Substitutions in a minibinder designed against a Bacillaceae glutaredoxin family protein

The starting design is an 82-residue minibinder that meets its target, a glutaredoxin family protein from Bacillaceae, mainly through the end of its first helix and the loop that follows. All structures and binding outcomes described here are computational predictions, and none was measured experimentally.

Target sequence: MKKTLTLYGHDGCSFCVKAKGWLKENSIHYTMKDTTDEKNHQEFRQYNSPGVPLLVIKEQETQKEETIIGFTPERYTKALK

Starting binder sequence: GVDLSKLSKKEQKEYIEEVAEIEFEEAEENGVEISVDELPSAWLLNMARRYITNAEDPKYLKVFRKEFIKAYKILKAKKAAQ

A model of the two together, with the target as the first chain:
């Protein structure tokens, strides 16, 4: 079933840049929410994450959300492929 | 975990510096940049519970928070200079 992905982070974070690159390389669609923007920052804060990047995976049918704090190729592969 | 009330202030600082090193290495391994100036209170408390037995005591949680943030910033600065 279809999942929607949102990535919270910013370009000053090397791990965020790596996460964006991995998603692009794998042709995975996602919404980027740059946390330097105040509205996005407020949304990010509600997830109780200690840092960025934060990937939010929303299952469309159930509306259930999962989060991945940080980026490694292994964890993104396990969650998205 | 460690009971901070049984340590001198110097020993408390040294222990919490070790905790900061462990957490910094884990963050790097997990590919996360921790926003230490904006750490959620619940996240910090849960972390403290893993390392000290008196995390529920506001006196020792305050010591833990202060020394952790200070040590963590030094580690981030050292990494950035490399």
């Amino acid at each position: 079933m279809k999942k929607t992905l949102t990535l919270y982070g910013h370009d000053g974070c090397s791990f965020c840049v790596k996460a964006k690159g991995w998603l692009k390389e794998n042709s995975i669609h996602y919404t980027m929410k740059d946390t330097t923007d105040e509205k996005n920052h407020q949304e990010f804060r509600q997830y109780n994450s200690p840092g960025v990047p934060l990937l939010v995976i929303k299952e469309q049918e159930t509306q259930k959300e999962e989060t991945i704090i940080g980026f490694t190729p292994e964890r993104y592969t396990k969650a998205l492929k | 975990g460690v009971d901070l009330s049984k340590l001198s202030k110097k020993e408390q600082k040294e222990y919490i510096e070790e905790v900061a090193e462990i957490e910094f290495e884990e963050a790097e391994e997990n590919g996360v940049e921790i926003s230490v100036d904006e750490l959620p209170s619940a996240w910090l408390l849960n972390m403290a519970r893993r390392y000290i037995t008196n995390a529920e005591d506001p006196k020792y949680l305050k010591v833990f928070r202060k020394e952790f943030i200070k040590a963590y910033k030094i580690l981030k600065a050292k990494k950035a200079a490399q």

The binder's backbone forms hydrogen bonds from Asn30 and Gly31 to target Phe71, from Asn30 to target Arg75, from Glu33 to target Val52, and from Ser35 to target Pro50. Binder Ile34, Leu39 and Trp43 gather around that proline, while binder Val32 lies against target Gly51, Ile69 and Gly70. Binder Glu28 rests on target Phe15, and binder Glu38 hydrogen-bonds to target His41. Each mutant is compared with the baseline, the best design so far.

The first mutant has valine in place of binder Ile16, a first-helix residue with no steady target contact. Predicted affinity is essentially unchanged, and the baseline stays. Valine makes no lasting contact either, so the lost methylene group seems immaterial to the interface.

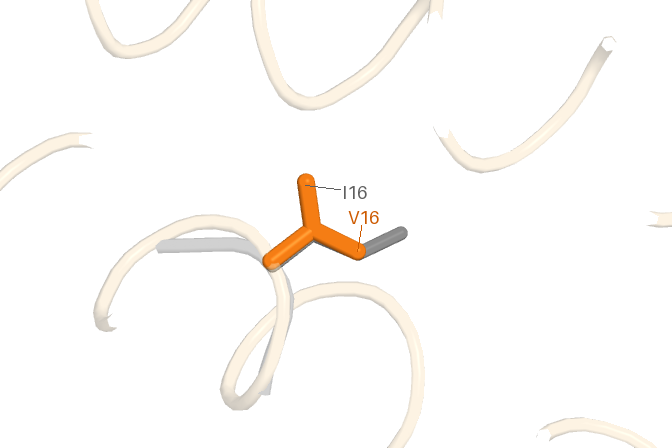
Valine in place of Ile16, with no target residue near enough to draw; close-ups show old side chains in gray, new ones in orange and target residues in blue. The close-ups each come from a single predicted structure, whose polar contacts are dashed; only those that persist from model to model count as bonds in the text.

Valine in place of Ile74 alters the binder's third helix, also away from the target. The calculation shows no real preference, and isoleucine is kept. The smaller side chain likewise finds no partner.

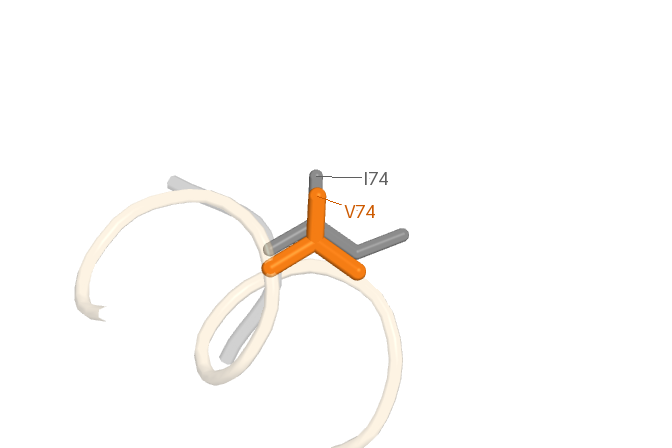
Valine in place of Ile74, with no target residue within drawing distance.

The next mutant combines isoleucine in place of Glu29, which grazes target Thr72, with alanine in place of Gly31, whose backbone bonds to target Phe71. Predicted affinity decreases sharply, and both are discarded. No reliable bound arrangement emerges. Glycine may permit a close approach or backbone angles that alanine cannot, although the two substitutions are not separated here.

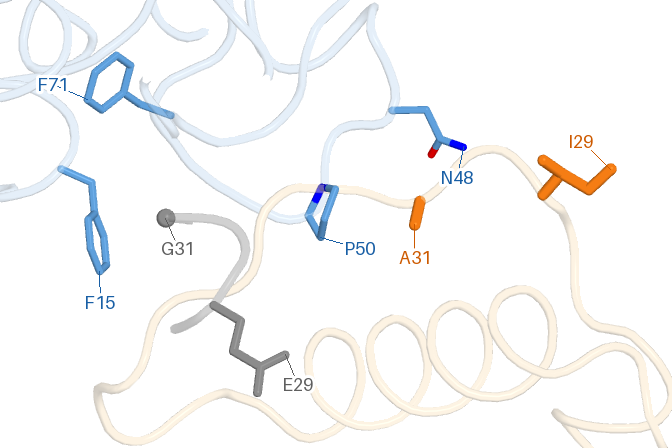
Isoleucine in place of Glu29 and alanine in place of Gly31, overlaid on the earlier pose, with target Phe15, Asn48, Pro50 and Phe71.

Asparagine in place of Pro40 changes a binder loop residue that lies against target Asn48 and Ser49. This mutant is predicted to bind more weakly and is dropped. Asparagine only brushes target Arg45 and Asn48. The proline ring probably supplies both a snug contact and rigidity ahead of the second helix.

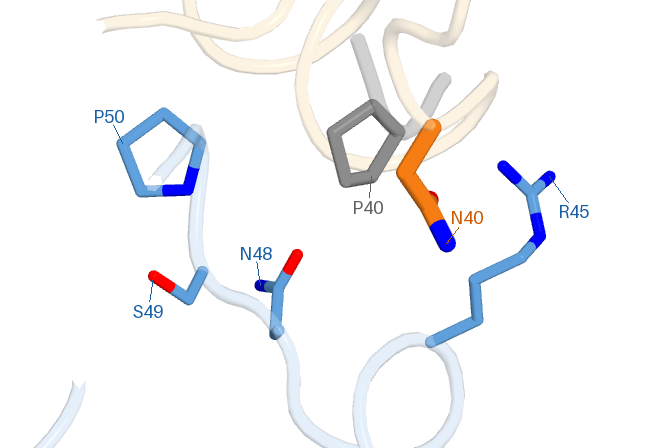
Asparagine in place of Pro40, with target Arg45, Asn48, Ser49 and Pro50.

With tyrosine in place of Leu39, one of the binder side chains covering target Pro50, the design underperforms in silico, and leucine stays. Tyrosine hardly reaches the proline, suggesting that its long, flat ring fits this space less well than a compact branched chain.

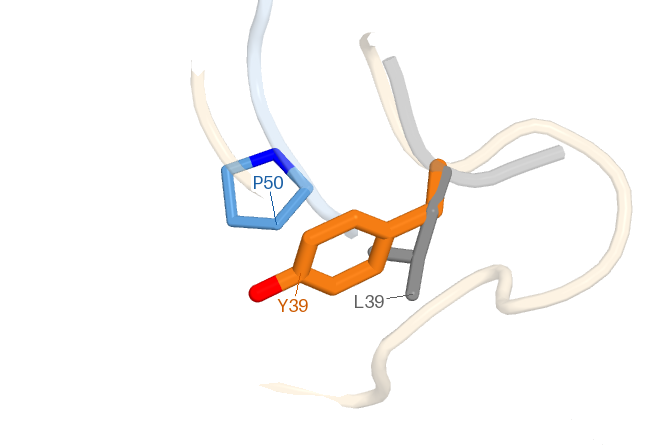
Tyrosine in place of Leu39, beside target Pro50.

Tryptophan in place of Gly31 again alters the binder residue bonded to target Phe71. It is strongly disfavored by the calculation and is not kept. The model cannot place the binder with confidence. With no accompanying substitution, this result points to position 31 itself, which may have no room for a side chain.

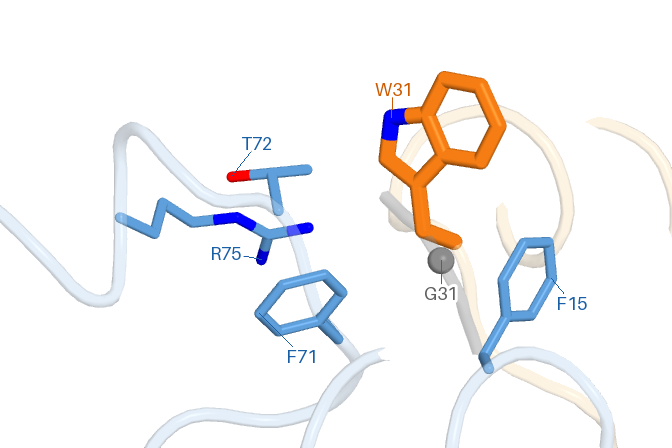
Tryptophan in place of Gly31, with target Phe15, Phe71, Thr72 and Arg75.

Threonine in place of Asn30 is paired with methionine in place of Val32. The original residues bond to target Phe71 and Arg75 and rest on target Gly51, Ile69 and Gly70, respectively. The pair is predicted to diminish binding and is set aside. Threonine preserves the backbone bonds, but methionine trades target Gly70 for Pro50, and binder Ile34 loses its contact with that proline. The longer chain may crowd the loop, though threonine could also contribute.

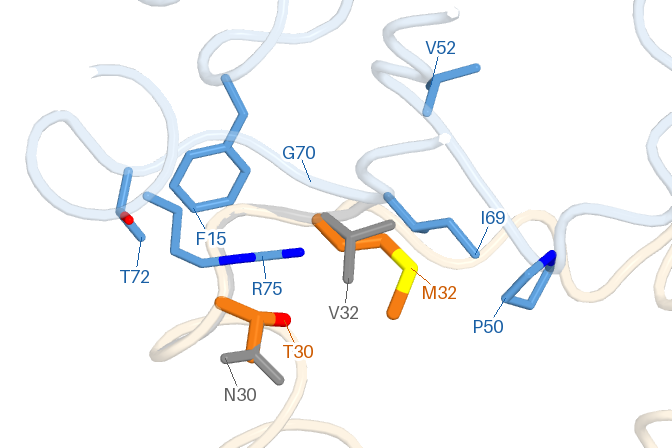
Threonine in place of Asn30 and methionine in place of Val32, with target Phe15, Pro50, Val52, Ile69, Gly70, Thr72 and Arg75.

Another mutant has glutamate in place of Asn30 and valine in place of Ser35, whose backbones engage target Phe71 and Arg75, and target Pro50, respectively. Predicted affinity holds about level, so the baseline stands. The backbone bonds persist, glutamate adds a salt bridge to target Arg75, and valine meets target Gly51. These additions bring no net gain, perhaps because an ion pair must repay the cost of shedding water.

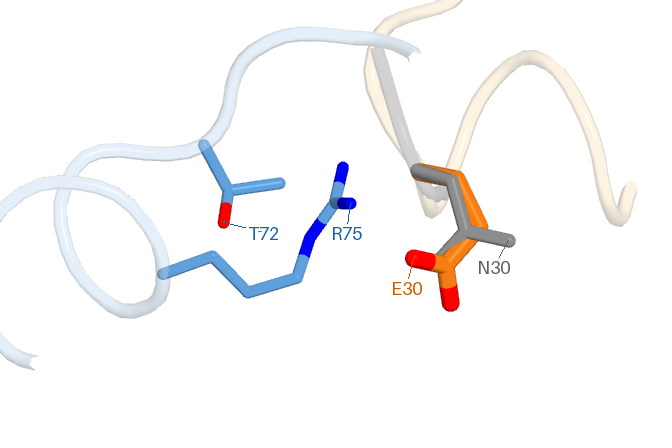
Glutamate in place of Asn30, with target Thr72 and Arg75.

Asparagine in place of Ser35, the backbone partner of target Pro50, comes with valine in place of Met47, a second-helix residue without steady target contact. The mutant is predicted to bind more tightly and becomes the baseline. Asparagine keeps the backbone bond, Val47 stays clear of the target, and binder Pro40 gains contact with target Pro50. The loop may settle differently, but neither substitution can be credited alone.

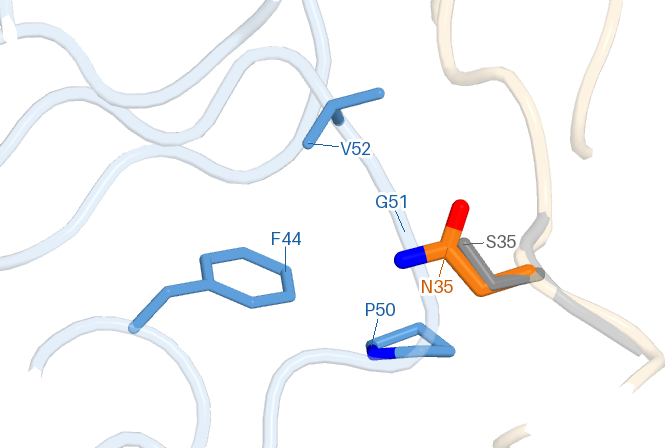
Asparagine in place of Ser35, with target Phe44, Pro50, Gly51 and Val52.

Valine in place of Ile34 shortens a binder loop side chain that sits on target Pro50. Predicted affinity increases, and the substitution is carried forward. Yet valine only skims target Pro50 and Gly51, and binder Pro40 loses its recently acquired contact with Pro50. The contacts do not explain the gain.

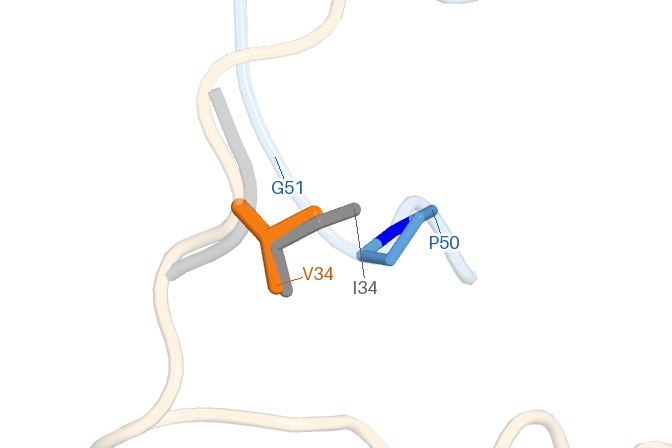
Valine in place of Ile34, with target Pro50 and Gly51.

Tryptophan in place of Glu28, which in this baseline only grazes target Phe15, is combined with methionine in place of binder Tyr72, a third-helix residue off the interface. The pair is predicted to boost binding, and both join the baseline. Tryptophan settles against target Phe15, binder Asn35 gains contact with target Gly51, and Met72 has no steady target partner. An aromatic ring plausibly suits phenylalanine better than a carboxylate does, although an indirect effect of methionine cannot be excluded.

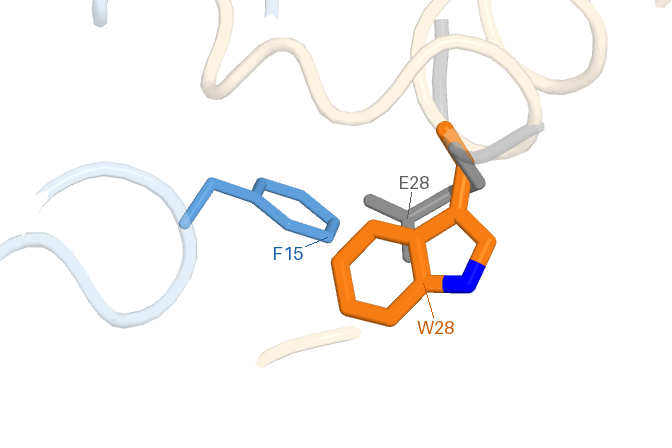
Tryptophan in place of Glu28, beside target Phe15.

Serine in place of Ala42 modifies a second-helix binder residue in faint contact with target Asn48. The mutant performs comparably in silico, and alanine is retained. Serine forms a hydrogen bond to that asparagine, which may merely replace bonds to water.

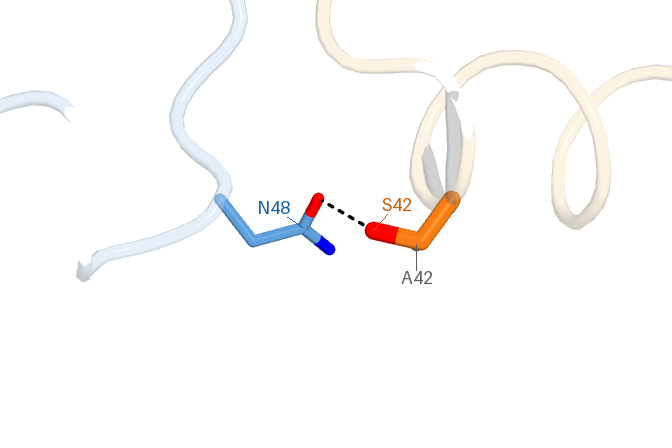
Serine in place of Ala42, beside target Asn48.

Tyrosine in place of Trp28 exchanges the binder ring that rests on target Phe15. Predicted binding is much the same, and tryptophan remains. Tyrosine makes the same contact, suggesting that either aromatic side chain can serve.

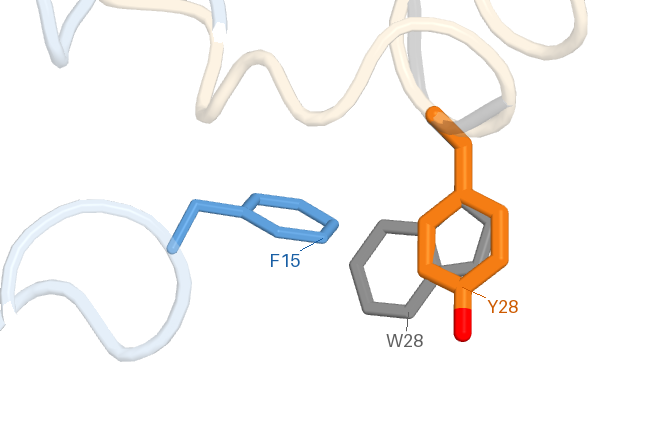
Tyrosine in place of Trp28, beside target Phe15.

Phenylalanine in place of Gly31 returns to the binder's backbone link with target Phe71. The mutant is predicted to bind far more weakly and is rejected. The new ring reaches target Phe15, but the bond to Phe71 disappears, as does the contact between binder Asn35 and target Gly51. Together with the alanine and tryptophan mutants, this suggests that a side chain here keeps the loop from seating as before.

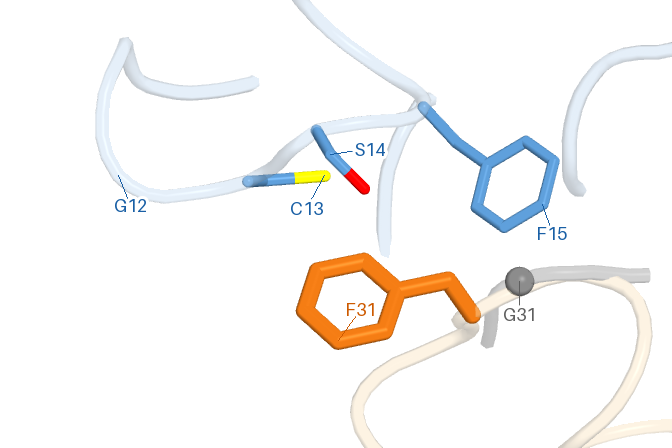
Phenylalanine in place of Gly31, with the old binder overlaid on the new pose, near target Gly12, Cys13, Ser14 and Phe15.

Methionine in place of Leu39, which covers part of target Pro50, is disfavored by the calculation, leaving the baseline unchanged. Methionine makes only glancing contact with the proline, and binder Asn35 no longer rests on target Gly51. Since tyrosine also loosens this contact, leucine's shape appears to matter beyond simple hydrophobicity.

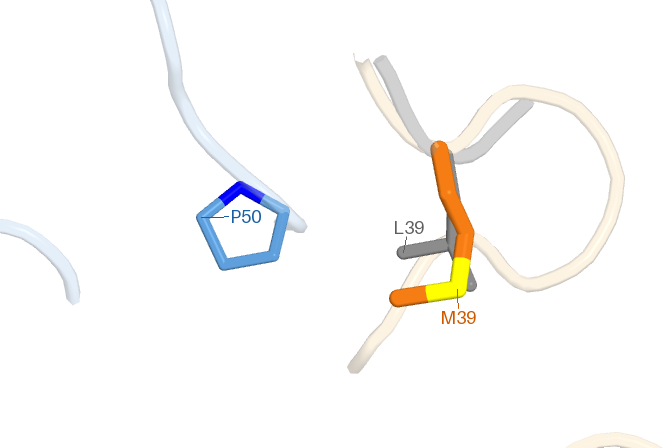
Methionine in place of Leu39, beside target Pro50.

Valine in place of Asn35, which engages target Pro50 and Gly51, accompanies glycine in place of Pro40, which lies on target Asn48 and Ser49. Predicted affinity decreases greatly, and neither is adopted. Valine keeps both contacts and adds target Phe44 and Val52, but glycine has no steady partner, and binder Leu39 leaves target Pro50. Losing proline is the likelier cause, given the asparagine result at position 40 and the earlier neutral pair containing Val35, though this mutant does not isolate it.

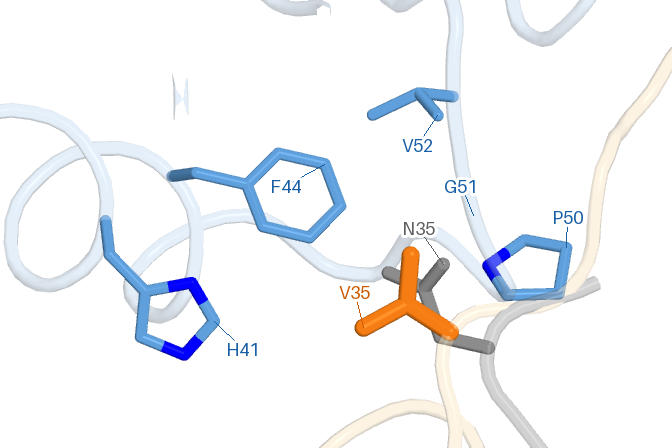
Valine in place of Asn35, with target His41, Phe44, Pro50, Gly51 and Val52.

The best design overall carries Trp28, Val34, Asn35, Val47 and Met72. It is predicted to bind far more tightly than the starting design, and its interface is modelled with confidence.

Final binder sequence: GVDLSKLSKKEQKEYIEEVAEIEFEEAWENGVEVNVDELPSAWLLNVARRYITNAEDPKYLKVFRKEFIKAMKILKAKKAAQ

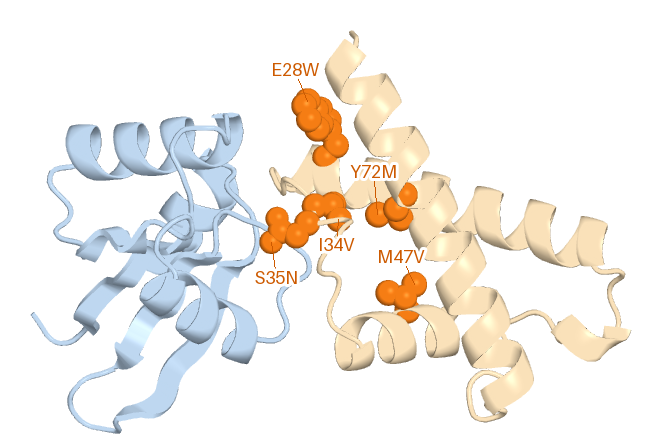
The whole final complex, with the target in pale blue, the binder in pale orange and side chains that differ from the start as orange spheres.

The predictions favor a binder whose backbone, at positions 30, 31, 33 and 35, hydrogen-bonds to target Phe71, Arg75, Val52 and Pro50. They favor glycine at binder position 31, leucine at 39 against target Pro50, and proline at 40 against target Asn48 and Ser49. Valine is preferred to isoleucine at 34. On evidence from paired substitutions, they also support valine at 32, asparagine at 35 and an aromatic ring at 28 facing target Phe15. Binder Glu33, Glu38 and Trp43 contact the target but were never varied. The substitutions to avoid are those that add a side chain at 31, put a longer residue at 39 or remove the proline at 40. Extra polar contacts with target Arg75 or Asn48 bring no evident predicted benefit.